# Mutating a nanobody against a Paenibacillus larvae NIPSNAP protein

The surface this nanobody covers is made mostly of loops, with a little helix and strand. It mixes lysines and glutamates with hydrophobic side chains and glycines that leave the backbone accessible. It belongs to a NIPSNAP domain-containing protein from Paenibacillus larvae, possibly shown here as a single domain. All structures and verdicts on binding are computed, and none has been tested by experiment.

Target sequence: MYKVFIEYKILEEFCEHYMDFMKIQTEKHGITWMEGTDQPLLFVELWDNVSLEEFETMKKERKAPSHPEWGKLEGWVKGGLSKLHIWHFKVL

Starting nanobody: QVQLVESGGGLVQAGDSLRLSCAASGLIFELYYMGWFRQAPGREREFVASINEDGTPSYGTDSVKGRFAISRDNAKNTMYLQMNSLKPEDTAVYYCAAYNPDDDSARFDYWGQGTQVTVSS

Computed backbone of the complex, before any changes:
Amino acid sequence: MYKVFIEYKILEEFCEHYMDFMKIQTEKHGITWMEGTDQPLLFVELWDNVSLEEFETMKKERKAPSHPEWGKLEGWVKGGLSKLHIWHFKVL
Amino acid sequence: QVQLVESGGGLVQAGDSLRLSCAASGLIFELYYMGWFRQAPGREREFVASINEDGTPSYGTDSVKGRFAISRDNAKNTMYLQMNSLKPEDTAVYYCAAYNPDDDSARFDYWGQGTQVTVSS
């Protein structure tokens, strides 16, 4: 079983827009969505059942400012999507 | 000391164009993400556009994206906002802002004093 872990910081100025967007995305995709308890505005997404092939597509889409849906995060993420960190894990 | 100074505001008629400038000093400009915000009387401050160190833009709304263009000239330590097809609802004080993507803060740390843009019908 495989999971994807995504981590990034959101600028304060965009937190409300980001939260509204992610409420829709978490329901749509079944994302476990978390904020750091000691690091406000640090967010984590946990995605279940993502194959390696699906991950490679997801990684390209999530780091693309031109993506029609996820690309809007380029302006919201501190440092842009280049600072969005994404990893694929095998559950042991 | 970091300073951001906006210029280029003024009174114009609907349909006109304006170009705003933000001159930066006291920072290594090419390392900073830059942005424009605006605030109309009685309204909350609103994001207009931002530009990363590589020149990649982001815009607040589809209306702005079709009419405004953000750019930067790192040699002149200056960011620009080209505003075309201006409408009365674009009337606001426009603020230049900046943040360092590599520090610990989660906000735009530096702000200019603002420049007034007034669009008459």

Residues are numbered sequentially along each chain, with no antibody numbering scheme. The binder meets the target through its three variable loops, CDR1 to CDR3, and two framework phenylalanines. Each candidate mutates the best design so far and replaces it only if superior by the score.

## p.Asp103Glu/p.Arg107Tyr

What happens when CDR3 takes a longer acid and trades an arginine for tyrosine? Predicted affinity decreases sharply. In the starting binder, Asp103 holds target Lys78 through a salt bridge and a backbone hydrogen bond, while Arg107 lies against target Glu12. The candidate cannot be placed reliably on the target, so its new contacts are unknown and neither mutation can be singled out.

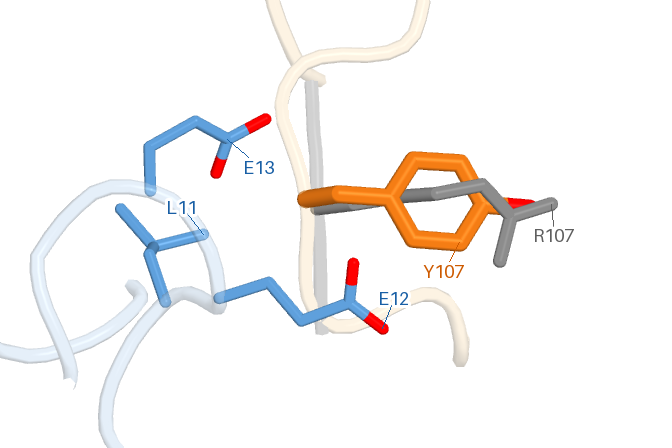
Position 107 in p.Arg107Tyr near target Leu11, Glu12 and Glu13, with the old side chain gray, the new one orange and target residues blue. Each close-up shows one of several predicted models, with close polar atoms joined by dashes; the discussion ignores those that don't recur across predictions.

## p.Thr56Lys/p.Pro101Tyr

How do a lysine in CDR2 and a tyrosine in CDR3 fare? The pair is far inferior by the score. Binder Thr56 only grazes target Pro65 and Glu74, as Pro101 does target Lys78 and Gly79. Both replacements are larger and may crowd the interface, but no dependable pose emerges to test that idea.

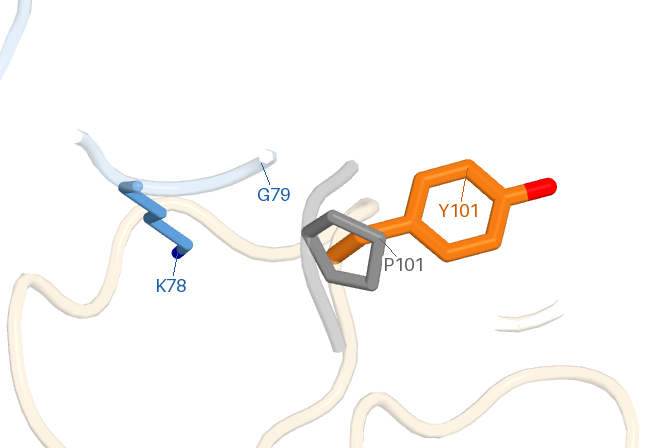
The p.Pro101Tyr mutation beside target Lys78 and Gly79.

## p.Ser58Ala

What does removing one hydroxyl from CDR2 do? Computed binding goes down. Binder Ser58 forms a hydrogen bond to the backbone of target Gly75, whereas alanine merely brushes that residue. In this setting, a polar contact seems to be lost with nothing to replace it.

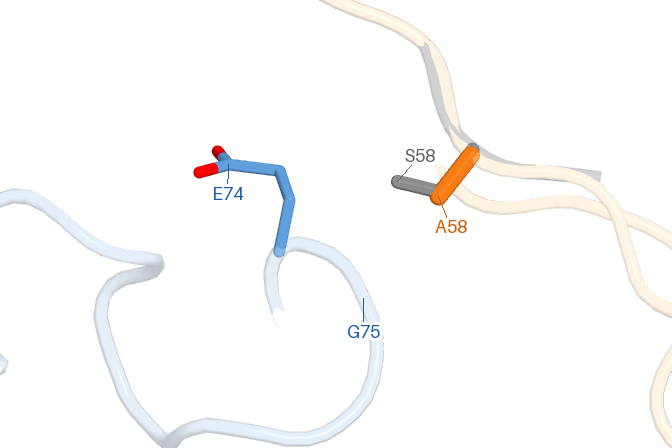
The p.Ser58Ala mutation near target Glu74 and Gly75.

## p.Tyr33Met/p.Pro101Val

What follows from methionine in CDR1 and valine in CDR3? The modelled interface deteriorates severely. Binder Tyr33 rests on target Gly79 and hydrogen bonds to its backbone, with Pro101 loosely alongside. Methionine cannot supply the tyrosine's hydroxyl, although the candidate's placement is too uncertain to show whether that is the cause.

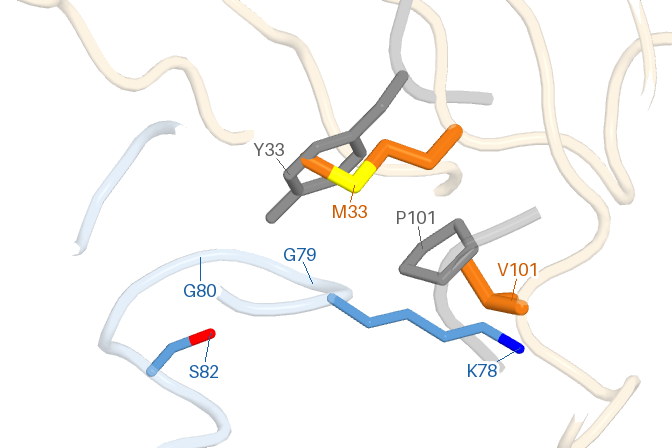
The p.Tyr33Met/p.Pro101Val pair with target Lys78, Gly79, Gly80 and Ser82.

## p.Tyr33Asp/p.Asp103Phe

Suppose CDR1 swaps a ring for an acid while CDR3 does the reverse? This is predicted to impair binding greatly. It removes both the binder ring that covers target Gly79 and the charge that pairs with target Lys78. Either loss could contribute, and the model finds no convincing arrangement for the complex.

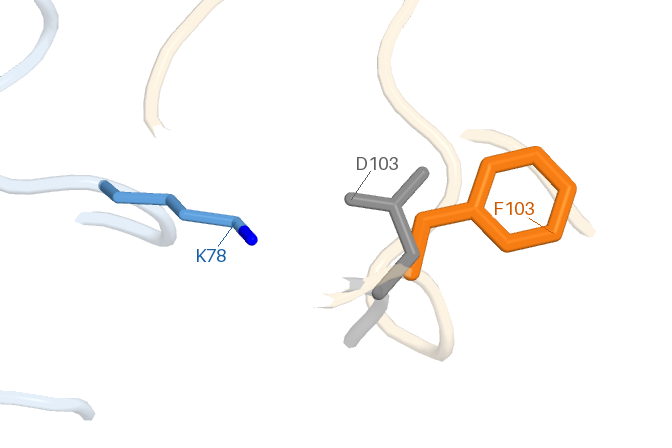
The p.Asp103Phe mutation next to target Lys78.

## p.Tyr33Val/p.Pro101Val

How does the binder respond to valine in both CDR1 and CDR3? Predicted affinity increases, and this becomes the best design so far. Val33 gives up the tyrosine's contacts with target Gly79, and Val101 touches target Lys78 and Gly79 as lightly as proline does. Elsewhere, binder Thr56 settles against target Glu74, while binder Asp102 loses its salt bridge to target Lys83.

These contacts do not readily explain the gain. The methionine candidate differs only at position 33, however, so alongside Val101 the short, branched side chain is the preferred one of the two.

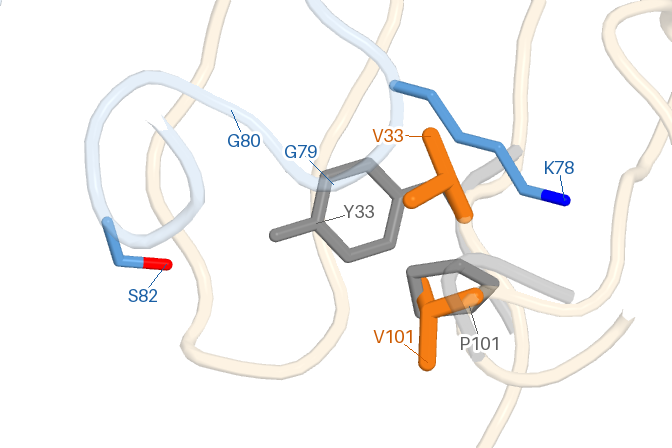
The p.Tyr33Val/p.Pro101Val pair with target Lys78, Gly79, Gly80 and Ser82.

## p.Ile28Thr/p.Ser58Ala

What about a threonine in CDR1 together with alanine in CDR2? The candidate is superior by the score, so both mutations are carried forward. Binder position 28 has no lasting target contact with either side chain. Ala58 again forfeits the hydrogen bond to target Gly75, but now nestles against target Glu74.

That packing may offset the lost bond. Since both the background and the partner mutation differ from the earlier alanine candidate, the credit cannot be assigned to either change.

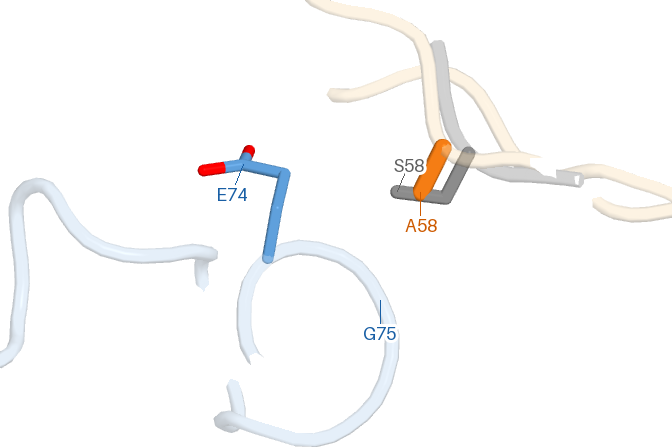
The p.Ser58Ala mutation alongside target Glu74 and Gly75.

## p.Tyr99Thr

What is the effect of shrinking this CDR3 tyrosine to threonine? Computed binding goes down steeply. Binder Tyr99 lies against target Leu11 and Lys78 and hydrogen bonds to the backbone of target Gly79. Thr99 manages only a faint contact with that lysine, and binder Phe108 picks up target Leu11. Threonine has a hydroxyl too, but probably lacks the reach and broad surface this site needs.

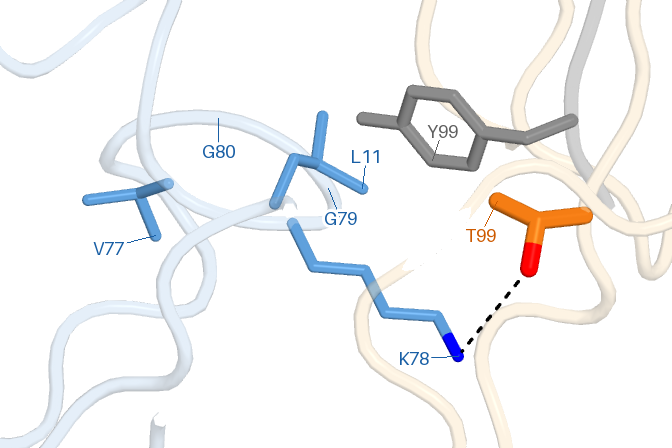
The p.Tyr99Thr mutation among target Leu11, Val77, Lys78, Gly79 and Gly80.

## p.Asn52Tyr/p.Asp104Gln

Where do a CDR2 tyrosine and a CDR3 glutamine lead? They are predicted to impair binding substantially, and the binder adopts a different pose. Its Asn52 originally hydrogen bonds to target Glu74 and the Gly79 backbone, while the backbone of its Asp104 bonds to target Lys9.

Tyr52 instead bonds to the backbone of target His67 and Lys72 and leans on target Pro68, Glu69, Gly71 and Lys72. Gln104 just reaches target Lys28. The new contacts apparently fail to make up for the arrangement they displace.

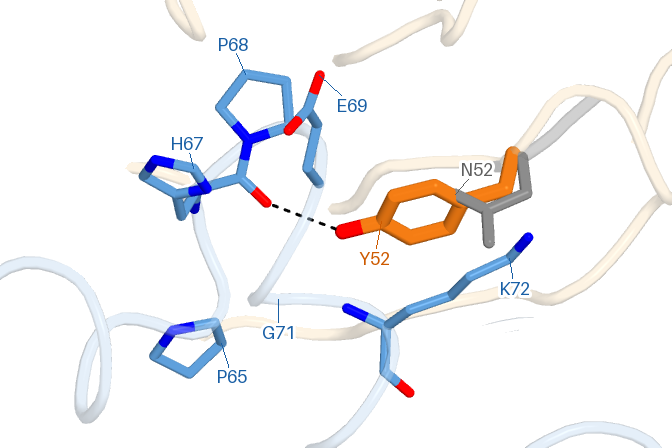
The p.Asn52Tyr mutation near target Pro65, His67, Pro68, Glu69, Gly71 and Lys72, with the old binder laid onto the new pose.

## p.Ala106Asp

What does an extra negative charge in CDR3 bring? The modelled interface improves, giving a new best design so far. Binder Ala106 sits against target Lys9 and shares a backbone-to-backbone hydrogen bond with target Glu12. Asp106 keeps that bond, forms salt bridges with target Lys9 and Lys78, and contacts target Leu41.

Binder Val101 also closes onto target Gly79, while binder Asp103 loses its salt bridge to target Lys78 and Asp104 its bond to target Lys9. One carboxylate placed between two lysines appears to be worth that trade.

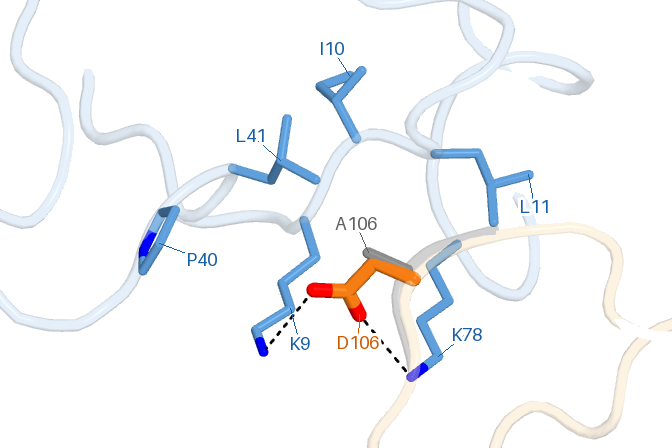
The p.Ala106Asp mutation with target Lys9, Ile10, Leu11, Pro40, Leu41 and Lys78.

## p.Asp106Trp/p.Phe108Lys

How do tryptophan and lysine behave late in CDR3? Predicted affinity decreases drastically, and no trustworthy pose remains. Tryptophan cannot reproduce the two salt bridges of binder Asp106. Lysine removes the Phe108 ring that rests on target Glu13 and Phe14, so the pair plausibly sacrifices both charge pairing and hydrophobic packing.

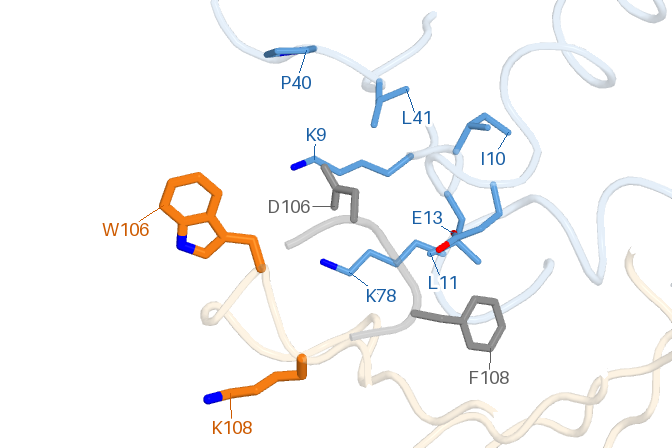
The p.Asp106Trp/p.Phe108Lys variant laid onto the earlier pose, with target Lys9, Ile10, Leu11, Glu13, Pro40, Leu41 and Lys78.

## p.Ser50Glu/p.Phe108Glu

What comes of placing one glutamate in CDR2 and another in CDR3? By the score, the result is much inferior. Binder Ser50 only skims target Gly75, whereas Phe108 lies against target Glu13 and Phe14. The new acids would sit near target Glu74 and Glu13 and might be repelled, though the complex is too poorly defined to confirm this.

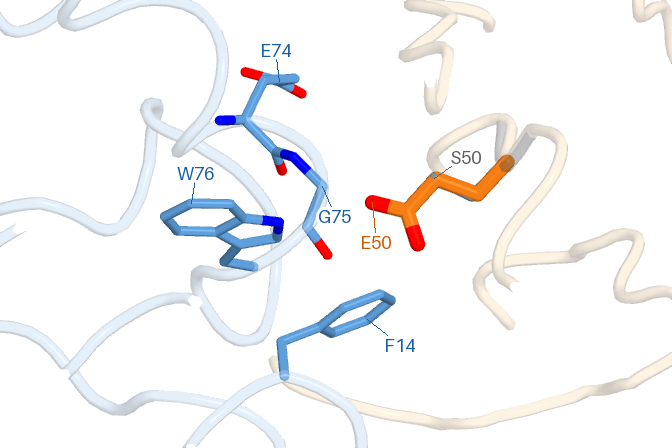
The p.Ser50Glu mutation laid onto the earlier pose, near target Phe14, Glu74, Gly75 and Trp76.

## p.Asn52Thr/p.Ser105Gly

What if CDR2 takes a threonine and CDR3 a glycine? The modelled interface deteriorates markedly. Binder Thr52 loses the asparagine's hydrogen bonds to target Glu74 and Gly79, keeping only a slight touch on the glutamate. Gly105 retains the serine's backbone bond to target Lys78, but binder Asp106 loses its salt bridge there. A missing amide and a more flexible loop could each be responsible.

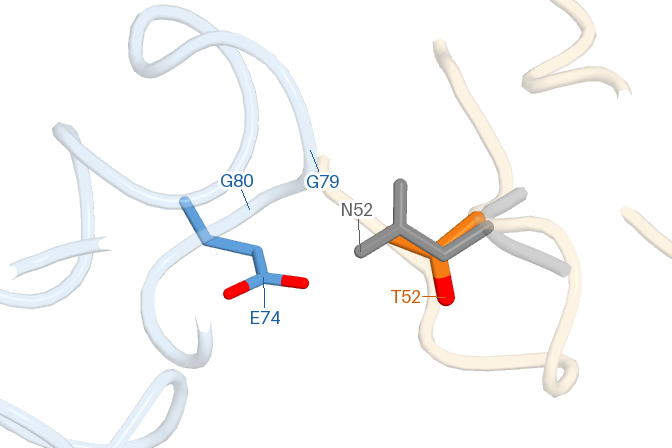
The p.Asn52Thr mutation near target Glu74, Gly79 and Gly80.

## p.Asn100Ser/p.Asp103Asn

How do two conservative CDR3 mutations turn out? Computed binding falls a long way, with no reliable placement of the binder. Its Asn100 hardly meets target Lys78, and Asp103 now bonds to that lysine through the backbone, which asparagine also has. The contacts do not explain the drop, though loop shape or the lost charge may matter.

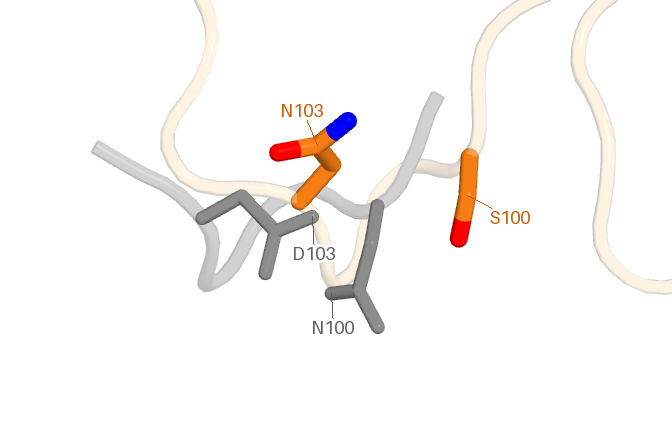
A close-up of p.Asn100Ser/p.Asp103Asn, with no target residue near enough to be drawn.

## p.Arg107Tyr

What does this CDR3 tyrosine do on its own? It is predicted to impair binding severely, leaving the pose unresolved. Binder Arg107 lies along target Glu12, where a flexible, positive side chain probably suits the acidic surroundings better than a rigid ring. The same mutation may therefore account for the first candidate's result.

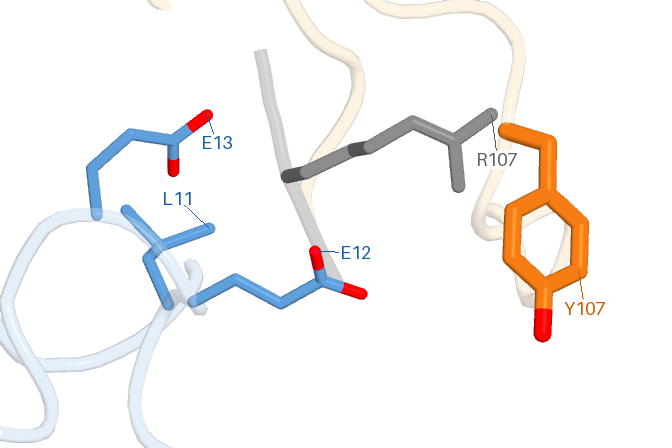
The p.Arg107Tyr variant laid onto the earlier pose, beside target Leu11, Glu12 and Glu13.

## p.Tyr99Val/p.Asp104Tyr

What happens if CDR3 gives up one tyrosine and gains another? Predicted affinity decreases considerably. Binder Val99 still contacts target Leu11 but loses the hydrogen bond to target Gly79. Tyr104 only brushes target Lys9 and Lys78, adding little to the aspartate's faint contact.

Nearby, binder Asn100 and Asp103 gain interactions with target Lys78, and Phe108 reaches target Leu11. Meanwhile, binder Val101 leaves target Gly79 and Asp106 loses its bridge to target Lys78. As with threonine, the result suggests that position 99 needs the tyrosine's reach, although position 104 may share the blame.

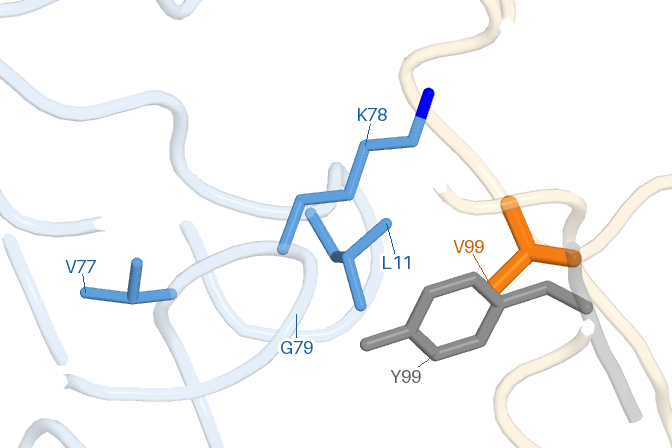
The p.Tyr99Val mutation with target Leu11, Val77, Lys78 and Gly79.

## p.Ala58Gly

How much does one methyl group in CDR2 matter? Without it, the candidate is far inferior by the score. Binder Ala58 fits against target Glu74, while glycine makes only glancing contact with target Glu74 and Gly75. Glycine offers neither alanine's packing nor serine's hydroxyl, and may also loosen the backbone.

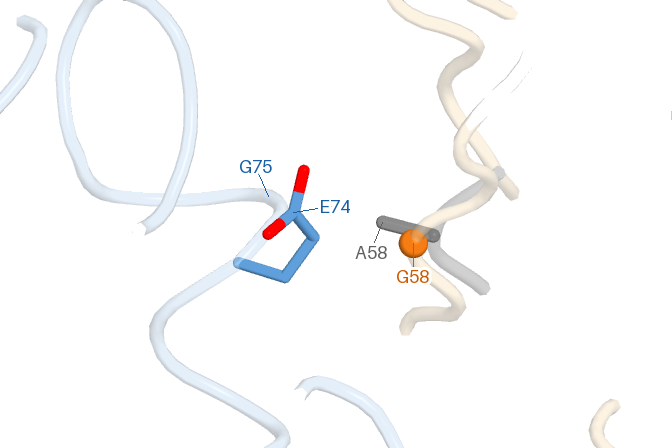
The p.Ala58Gly mutation beside target Glu74 and Gly75.

## p.Tyr99Trp/p.Phe108Pro

What results from tryptophan and proline at opposite ends of CDR3? Computed binding goes down heavily, and the model cannot settle on a pose. Tryptophan lacks the hydroxyl with which binder Tyr99 can reach target Gly79. Proline removes the Phe108 ring and its backbone NH, endangering both the packing against target Phe14 and the hydrogen bond to target Glu13. Their separate effects are unknown.

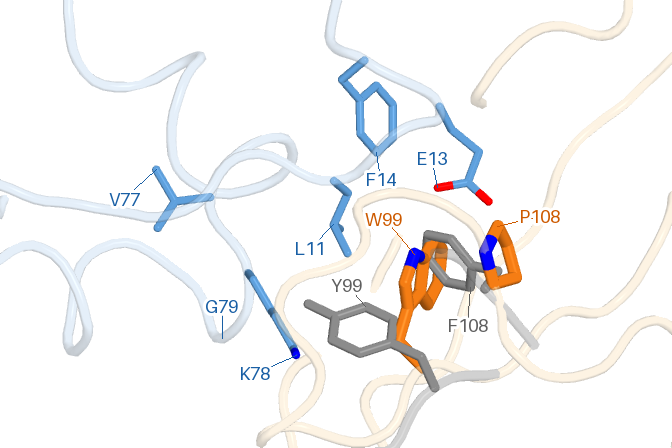
The p.Tyr99Trp/p.Phe108Pro variant laid onto the earlier pose, with target Leu11, Glu13, Phe14, Val77, Lys78 and Gly79.

## p.Asp104Leu/p.Asp106Tyr

How does CDR3 fare with leucine and tyrosine in place of two acids? The modelled interface deteriorates. Binder Leu104 stays as marginal to target Lys78 as the aspartate is. Tyr106 keeps the backbone bond to target Glu12 and rests on target Lys9 and Leu41, but makes neither salt bridge. Binder Asp103 regains its bridge to target Lys78, which seems only partial compensation.

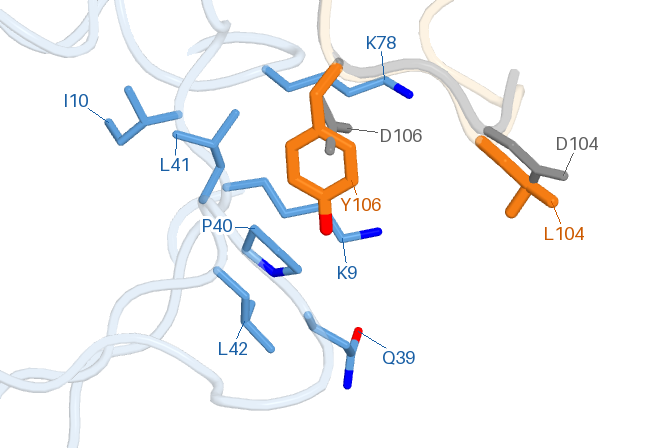
The p.Asp104Leu/p.Asp106Tyr pair with target Lys9, Ile10, Gln39, Pro40, Leu41, Leu42 and Lys78.

## The resulting design

The best design overall carries p.Ile28Thr/p.Tyr33Val/p.Ser58Ala/p.Pro101Val/p.Ala106Asp. It is far superior to the start by the score, and its interface is predicted with confidence.

Final nanobody: QVQLVESGGGLVQAGDSLRLSCAASGLTFELYVMGWFRQAPGREREFVASINEDGTPAYGTDSVKGRFAISRDNAKNTMYLQMNSLKPEDTAVYYCAAYNVDDDSDRFDYWGQGTQVTVSS

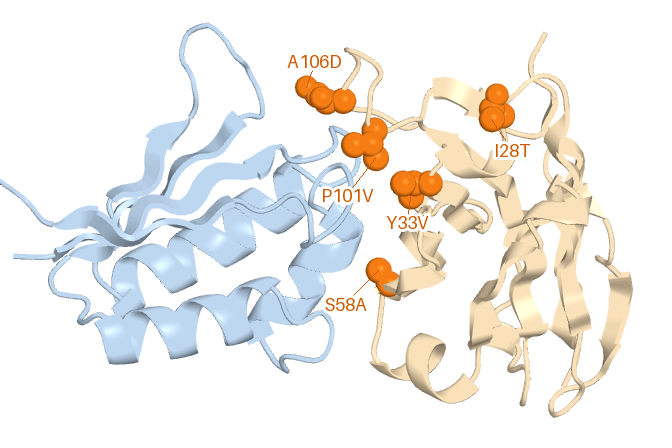
The whole final complex, with the target pale blue, the binder pale orange and side chains that differ from the start shown as orange spheres.

## What this target wants from a binder

The predictions favor a CDR3 that matches the target's charges and backbone. Aspartate at binder position 106 bridges target Lys9 and Lys78, with support from backbone hydrogen bonds at binder positions 103, 105, 106 and 108. Arginine at binder position 107 suits target Glu12, and tyrosine at 99 spans target Leu11 and Gly79. Binder Phe108 and framework Phe37 cover target Glu13 and Phe14, with framework Phe47 joining them on the latter.

Around target Glu74 and Gly79, the models prefer compact binder side chains: Asn52 for hydrogen bonds, and Thr56, Ala58 and Val101 for packing. Valine at 33 outdoes methionine, while the benefit of Ala58 appears to depend on the rest of the sequence.

The clearest things to avoid, each tested alone, are threonine at binder position 99, tyrosine at 107 and glycine at 58. Replacing binder Asn52, Asp103, Asp106 or Phe108 also lowers predicted affinity in every candidate tried, though always in company with a second mutation.